# Shaping a minibinder against a bacterial DUF6883 protein

Our starting design is a helical, 63-residue minibinder set against a bacterial DUF6883 domain-containing protein.

Target: MAGMKLPNGERADLGVKLEDYVQNPLHREGQHKAHVFASVLGITLDNAQVLRNALLDAAVSSDNVGPRGNNGFGSVYVLRFPLATAQGAATVLSAWIIRHGEDFPRLTTCYIV

Starting binder: DDKELLDAILSNPDLFDYIINELAKGDPQDPKVIKEIKSKLKKYFPDPDKAYKAFLKWLQSDD

Co-folded model of the target and the binder:
Amino acid sequence: MAGMKLPNGERADLGVKLEDYVQNPLHREGQHKAHVFASVLGITLDNAQVLRNALLDAAVSSDNVGPRGNNGFGSVYVLRFPLATAQGAATVLSAWIIRHGEDFPRLTTCYIV
Amino acid sequence: DDKELLDAILSNPDLFDYIINELAKGDPQDPKVIKEIKSKLKKYFPDPDKAYKAFLKWLQSDD
Repeated sequence: MAGMKLPNGERADLGVKLEDYVQNPLHREGQHKAHVFASVLGITLDNAQVLRNALLDAAVSSDNVGPRGNNGFGSVYVLRFPLATAQGAATVLSAWIIRHGEDFPRLTTCYIV
Repeated sequence: DDKELLDAILSNPDLFDYIINELAKGDPQDPKVIKEIKSKLKKYFPDPDKAYKAFLKWLQSDD
């Protein structure tokens, strides 16, 4: 089937959880995810913008978005994208929601698959 | 079977939010995330491992 883009992806909102859990190995609850991103892709607080930019670029340009239907809060979408750095390469899964009453996607989670 | 488990999760906004927020803190292979999510699912389902697998299969399915 022809690809699907994330609706209004240019207005994607990453929220605050990216810096707390993905990029801060000292954060009490995000340490495992932060270590996986660091060990596989070399992404840490020093180059956190690499992941932020990759998520925003994927939200705008990817045409392989997987809709997951409505869950009572909004419409859910999953977006997988490849990410390569000097340290390695992996597929990142990101999940997004467009809440009822809003028209832009909010990042709910992302992780290396 | 898996559809019934999944429908029960998706129709419960508090449960869905809980699972997604735990995944935001880590990933599906993070032992702390797995423990927290399965502990919550145990309150709703006799087989929380199966419920978690059904949810992940749905979230991670290829389209």

The binder's helix 2 runs past target Phe73, Thr108, Thr109 and Lys17. The following loop meets target His32 and Tyr111, while helix 4 and the tail engage target Arg68 and Arg80.

Every structure and outcome here is predicted, and nothing is measured. Each step changes the template, our best design so far, which is replaced only when a variant ranks better.

## 1. Asp30Pro

What does Asp30Pro do in the binder's loop? It ranks worse. Aspartate rests against target His32, whereas the proline variant cannot be placed reliably. Proline may restrict the loop unfavorably.

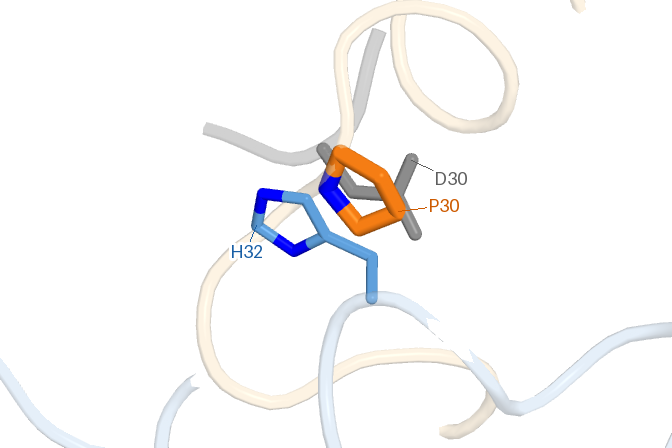
Asp30Pro overlaid on the earlier pose near target His32, with the old side chain gray, the new orange and target residues blue. Each close-up shows one of several predicted models, with close polar atoms joined by dashes; the text goes by what most predictions agree on, which may be fewer bonds.

## 2. Pro13Lys

How does Pro13Lys fare in helix 2? It ranks better and becomes the template. Both residues lie against target Phe73, but binder Phe16 now leaves target Asn71 for that same ring. Removing proline may let the helix settle differently.

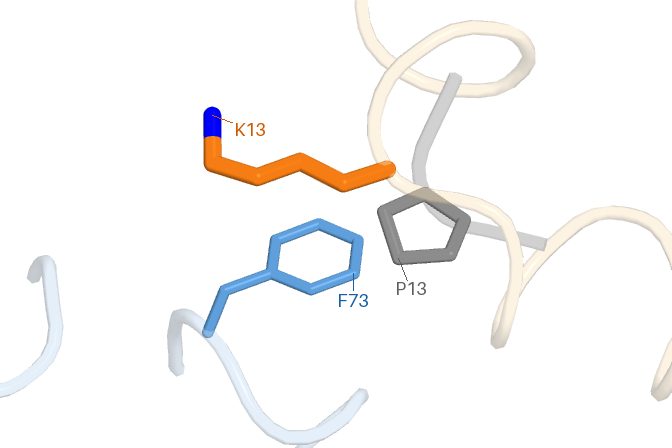
Pro13Lys beside target Phe73.

## 3. Lys25Tyr

And Lys25Tyr, at the end of that helix? This is a predicted gain, which we keep. Lysine touches target Tyr21 and pairs with target Glu29. In a shifted pose, tyrosine nestles among target Lys17, Leu18, Tyr21, Phe37, Leu51 and Cys110, hydrogen-bonding to the Leu18 and Cys110 backbones. A ring with a polar tip plausibly suits this largely nonpolar pocket.

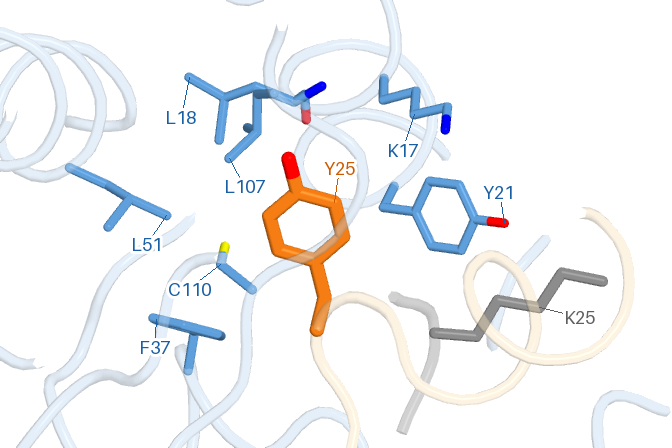
Lys25Tyr among target Lys17, Leu18, Tyr21 and Phe37, with the old binder overlaid on the new pose.

## 4. Ala24Gly

What happens next door with Ala24Gly? It comes out behind in the prediction. Alanine leans on target Tyr21, its backbone bonding to target Lys33 and Thr109. Glycine merely grazes the surface, and binder Ile20 and Asn21 lose hydrogen bonds too, suggesting a looser helix end.

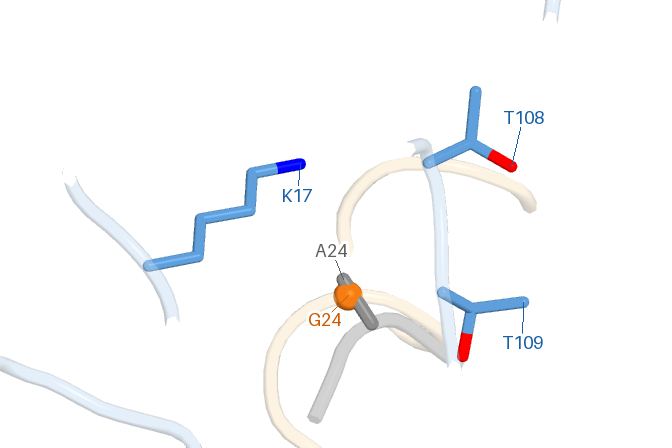
Ala24Gly near target Lys17, Thr108 and Thr109, with the old binder overlaid on the new pose.

## 5. Gly26Leu

How does the loop respond to Gly26Leu? With a large predicted loss. Glycine skims target Ala34 and Val36; leucine meets target Glu29 instead, while binder Asn21 and Glu22 lose backbone bonds to target Lys33. The turn may need glycine's small size or unusual backbone angles.

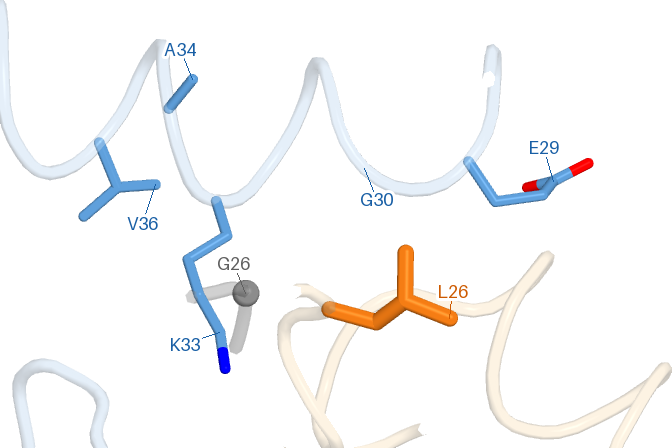
Gly26Leu near target Glu29, Lys33, Ala34 and Val36.

## 6. Lys13Ser + Asn21Met + Asp27Trp + Trp58Leu

What if we combine Lys13Ser + Asn21Met + Asp27Trp + Trp58Leu? The design ranks far worse, with no dependable placement. The original residues span both contacting helices and the loop, reaching target Phe73, Lys17, Val36 and Arg68, respectively. We cannot single out a culprit.

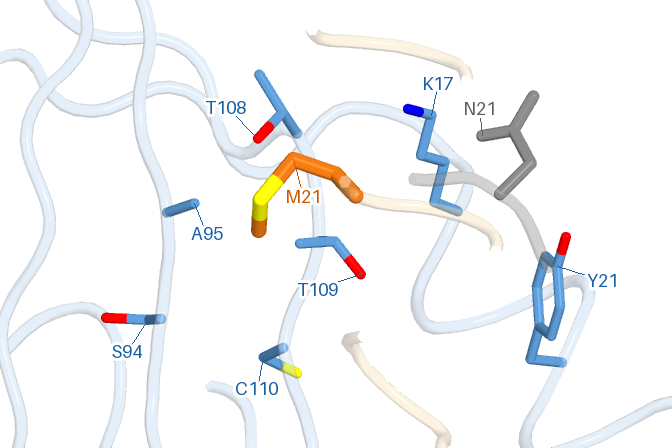
Asn21Met overlaid on the earlier pose near target Lys17, Tyr21 and Thr109.

## 7. Glu36Lys

What comes of reversing a charge in helix 3 with Glu36Lys? It falls far behind in the prediction. Glutamate lies against target His32; lysine forms a salt bridge with target Glu29. The pose shifts, however, and binder Ile20 loses its hold on target Thr109. The rearrangement may cost more than the bridge returns.

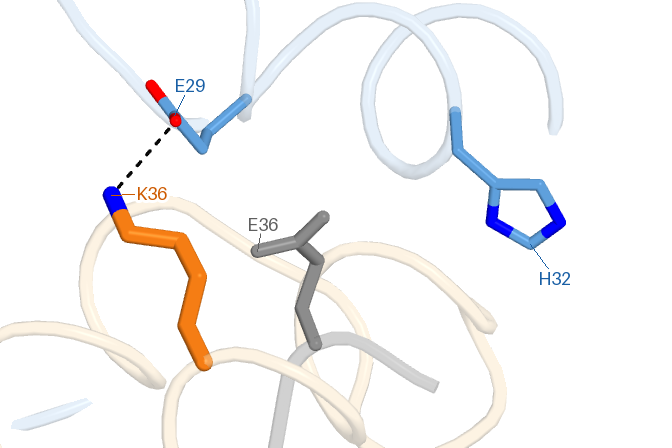
Glu36Lys near target Glu29 and His32.

## 8. Tyr25His + Gly26Gln + Leu56Gln + Gln60Met

Where does Tyr25His + Gly26Gln + Leu56Gln + Gln60Met take us? To a large predicted loss and an uncertain pose. It replaces the pocket tyrosine, the turn glycine and two helix 4 residues near target Tyr111, including the glutamine hydrogen-bonded to it. Earlier steps make the first two changes suspects, but neither is isolated.

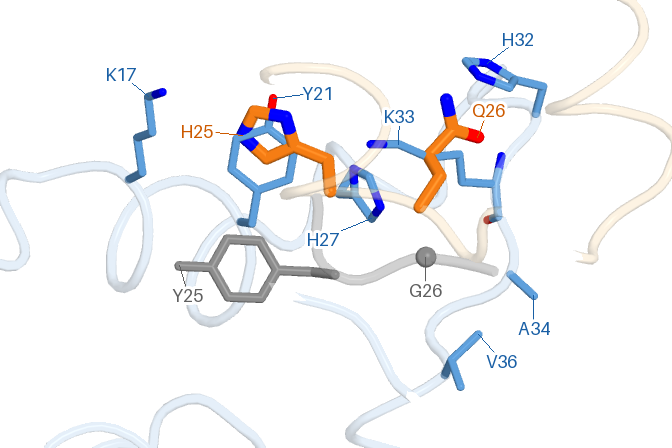
Tyr25His + Gly26Gln overlaid on the earlier pose near target Tyr21, Lys33 and Val36.

## 9. Trp58Asp

What would you expect from Trp58Asp in helix 4? It ranks far worse. Tryptophan covers target Arg68 and Val76 and hydrogen-bonds to that arginine's backbone; with aspartate, no reliable pose emerges. An opposite charge apparently cannot replace a broad ring against this arginine.

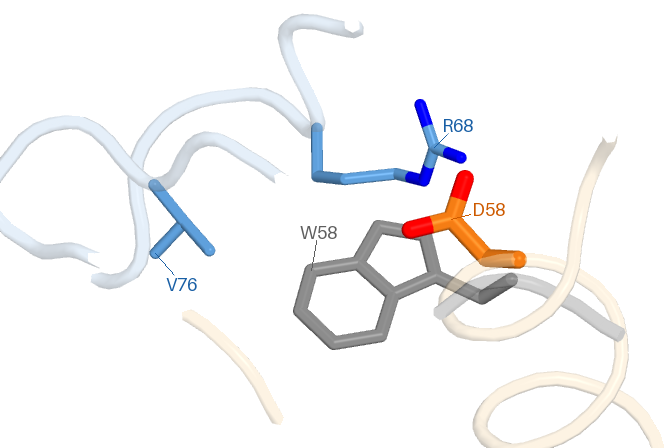
Trp58Asp beside target Arg68 and Val76.

## 10. Ser61Gly

How about Ser61Gly in the tail? The ranking is about level, so serine stays. Its hydrogen bonds to target Arg68 disappear with glycine, but the backbone of binder Gln60 picks up that arginine, perhaps compensating.

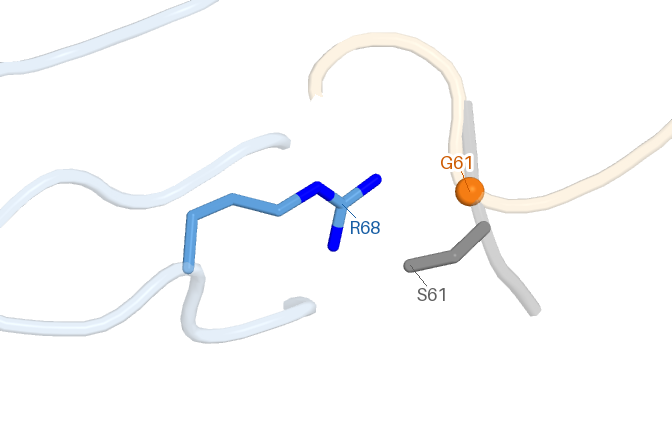
Ser61Gly beside target Arg68.

## 11. Asp27Gly

Back in the loop, what follows from Asp27Gly? It comes out ahead in the prediction and joins the template. Aspartate only brushes target Val36, and glycine target Tyr111. Nearby, target Lys33 trades its bonds to binder Asn21 and Ala24 for a salt bridge with binder Glu22 and a backbone bond with binder Gly26. Added flexibility may permit this exchange.

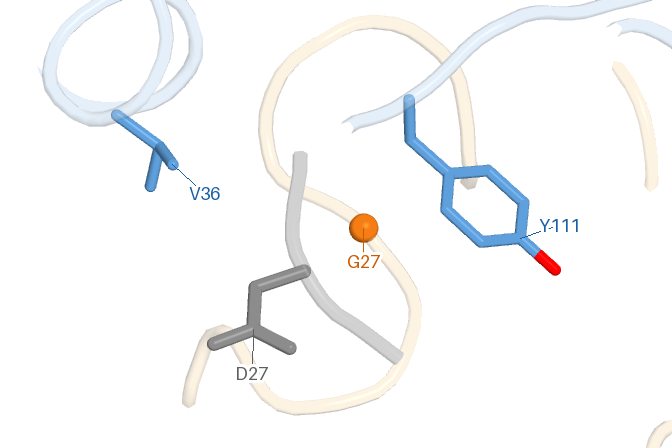
Asp27Gly near target Val36 and Tyr111.

## 12. Asp30Ser

Further along the loop, where does Asp30Ser land? It ranks worse. Aspartate lightly touches target His32 and Lys33, while serine finds no lasting partner. Since proline also loses here, a negative charge near that lysine may matter.

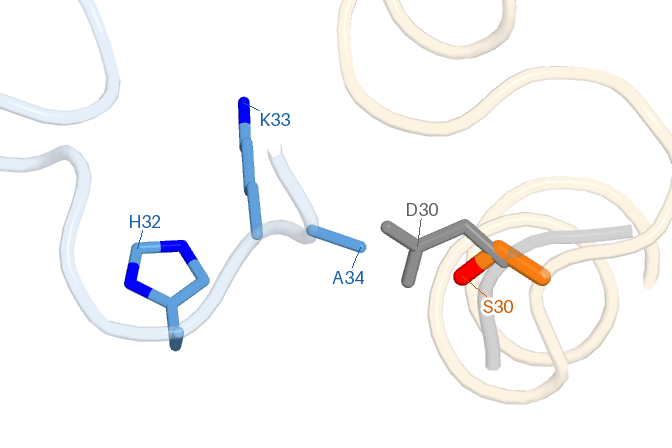
Asp30Ser near target His32, Lys33 and Ala34.

## 13. Ala24Gly

What does Ala24Gly do on the present template? Again we get a predicted loss. The backbone bond to target Thr109 survives, but binder Tyr25 moves from target Leu18, Val22 and Phe37 toward target Asp20. Alanine may help seat its neighbor.

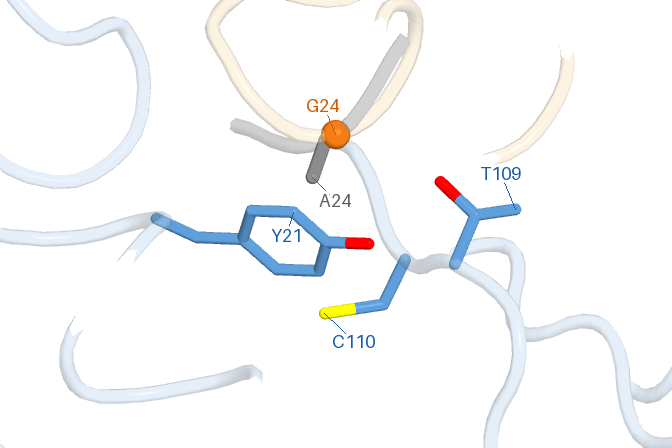
Ala24Gly near target Tyr21, Thr109 and Cys110.

## 14. Ala24Ser

And Ala24Ser at the same spot? It ranks about the same, and alanine remains. Serine keeps the backbone bond to target Thr109 and adds one from its hydroxyl. That new bond may only repay the cost of shedding water.

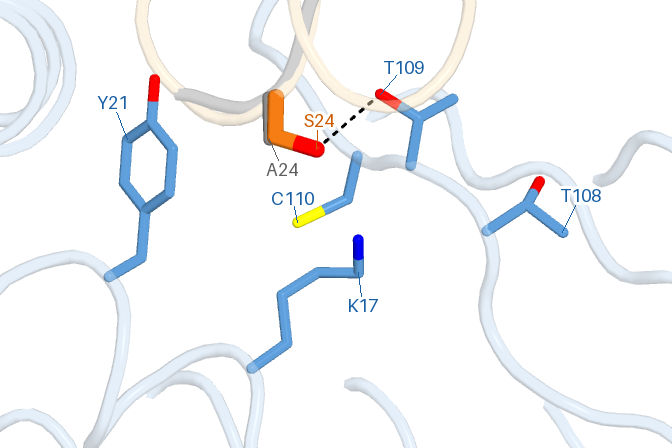
Ala24Ser near target Tyr21, Thr108 and Thr109.

## 15. Gly27Leu

What does Gly27Leu bring to the loop? A large predicted loss. Where glycine skims target Tyr111, leucine presses on target Val36. The pose shifts, and helix 2 loses backbone bonds to target Thr109 and its salt bridge to target Lys33. Bulk here seems to displace more useful contacts.

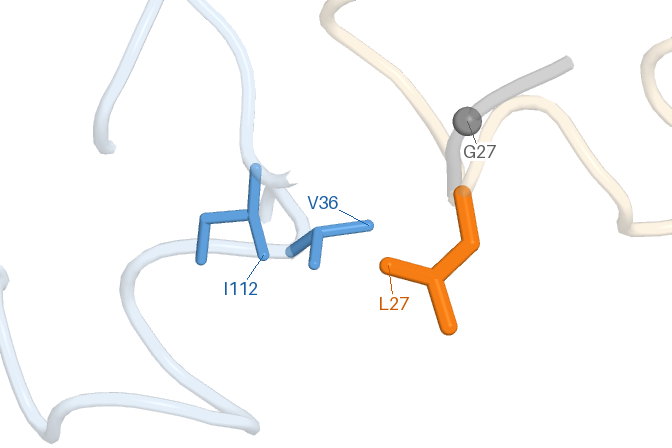
Gly27Leu near target Val36 and Ile112, with the old binder overlaid on the new pose.

## 16. Lys13Leu

How does Lys13Leu compare in helix 2? It ranks far worse. Either side chain meets target Phe73, but with leucine, binder Phe16 loses that ring. Proline also leaves Phe16 off it, so lysine may support its neighbor's packing, though this hardly explains the size of the drop.

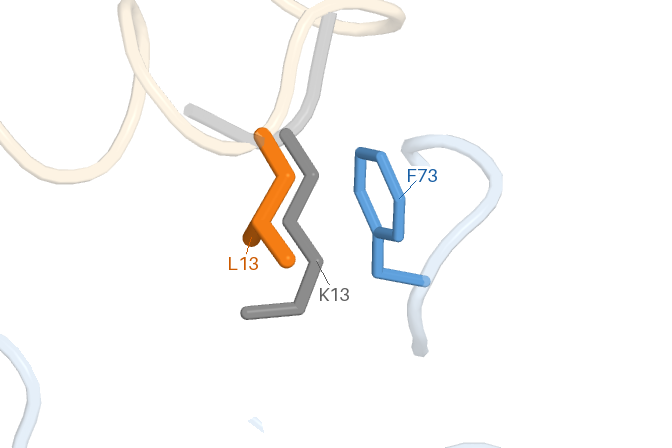
Lys13Leu beside target Phe73.

## 17. Ile20Met + Asn21Asp + Ala24Gly + Gln29Lys

What do you make of Ile20Met + Asn21Asp + Ala24Gly + Gln29Lys, across helix 2 and the loop? Together they rank better, and all enter the template.

Methionine preserves isoleucine's contacts with target Thr108 and Thr109. Aspartate turns asparagine's packing against target Lys17 into a salt bridge and hydrogen-bonds to target Tyr21. Glycine retains the backbone bond to target Thr109, and lysine reaches target Val113 where glutamine has no steady partner. Binder Tyr25 again leaves target Leu18 and Phe37, now bonding to target Lys17. The other changes may offset a cost from glycine, but none earns individual credit.

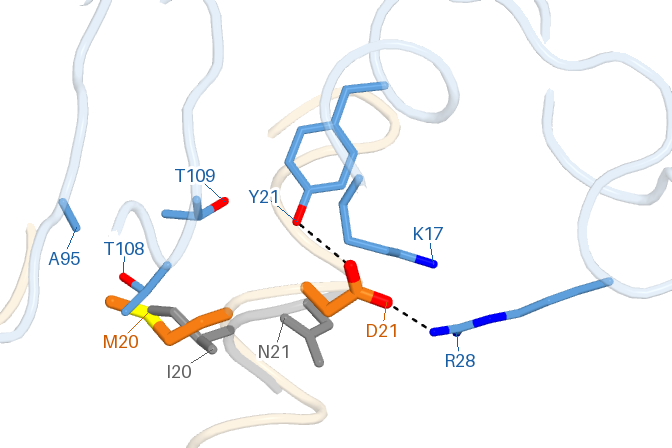
Ile20Met + Asn21Asp near target Lys17, Tyr21, Thr108 and Thr109.

## 18. Ala54Val

What is the effect of Ala54Val in helix 4? The prediction is essentially unchanged, so we keep alanine. Neither residue holds a target contact, which probably explains the indifference.

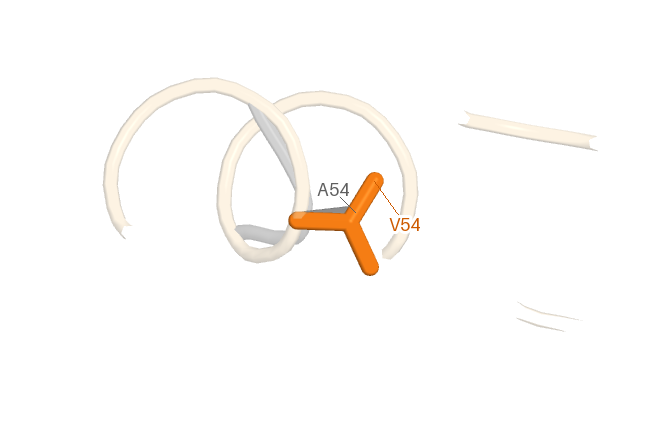
Ala54Val, with no target residue close enough to draw.

## 19. Leu59Tyr

Later in that helix, how does Leu59Tyr fare? It comes out far behind in the prediction. Tyrosine retains leucine's contacts with target Arg68 and Tyr111, hydrogen-bonds to the latter and reaches target Val78. Yet binder Leu10, Tyr25 and Gln60 lose bonds to target Asn71, Lys17 and Arg80, respectively. Accommodating the ring may strain the wider interface.

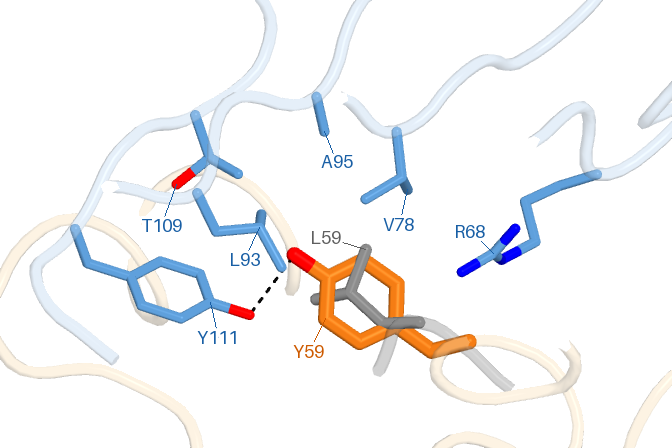
Leu59Tyr near target Arg68, Val78 and Tyr111.

## What this target wants

The best design comes from step 17 and ranks far better than the start. It carries Pro13Lys + Ile20Met + Asn21Asp + Ala24Gly + Lys25Tyr + Asp27Gly + Gln29Lys, and its interface is predicted with confidence.

Final binder: DDKELLDAILSNKDLFDYIMDELGYGGPKDPKVIKEIKSKLKKYFPDPDKAYKAFLKWLQSDD

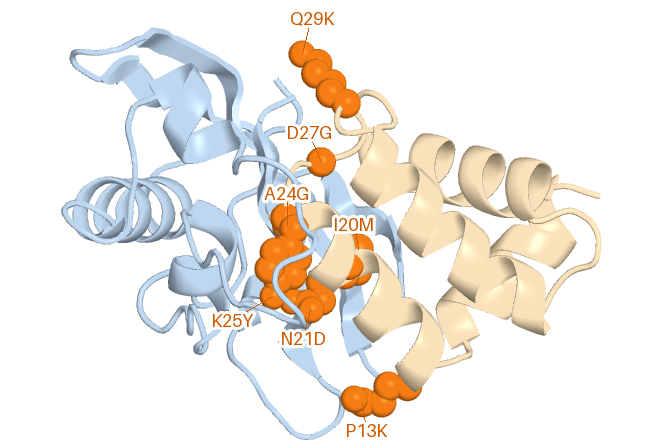
The final complex, with the target pale blue, the binder pale orange and side chains that differ from the start as orange spheres.

Along helix 2, the predictions favor lysine at 13, with binder Phe16, against target Phe73, tyrosine at 25 beside target Tyr21, and backbone bonds to target Thr109. Methionine at 20, aspartate at 21 facing target Lys17, and lysine at loop position 29 are supported only as a group. Position 24 accepts alanine or serine, while glycine comes out ahead only within that group.

In the loop, they favor glycines at 26 and 27 and aspartate at 30. In helix 4, they favor tryptophan at 58 over target Arg68 and Val76, and leucine at 59 against target Tyr111.

They disfavor leucine at 13, 26 or 27, lysine at 36, aspartate at 58 and tyrosine at 59. Several of these gain a local contact while others vanish, so judge each change by the whole predicted interface.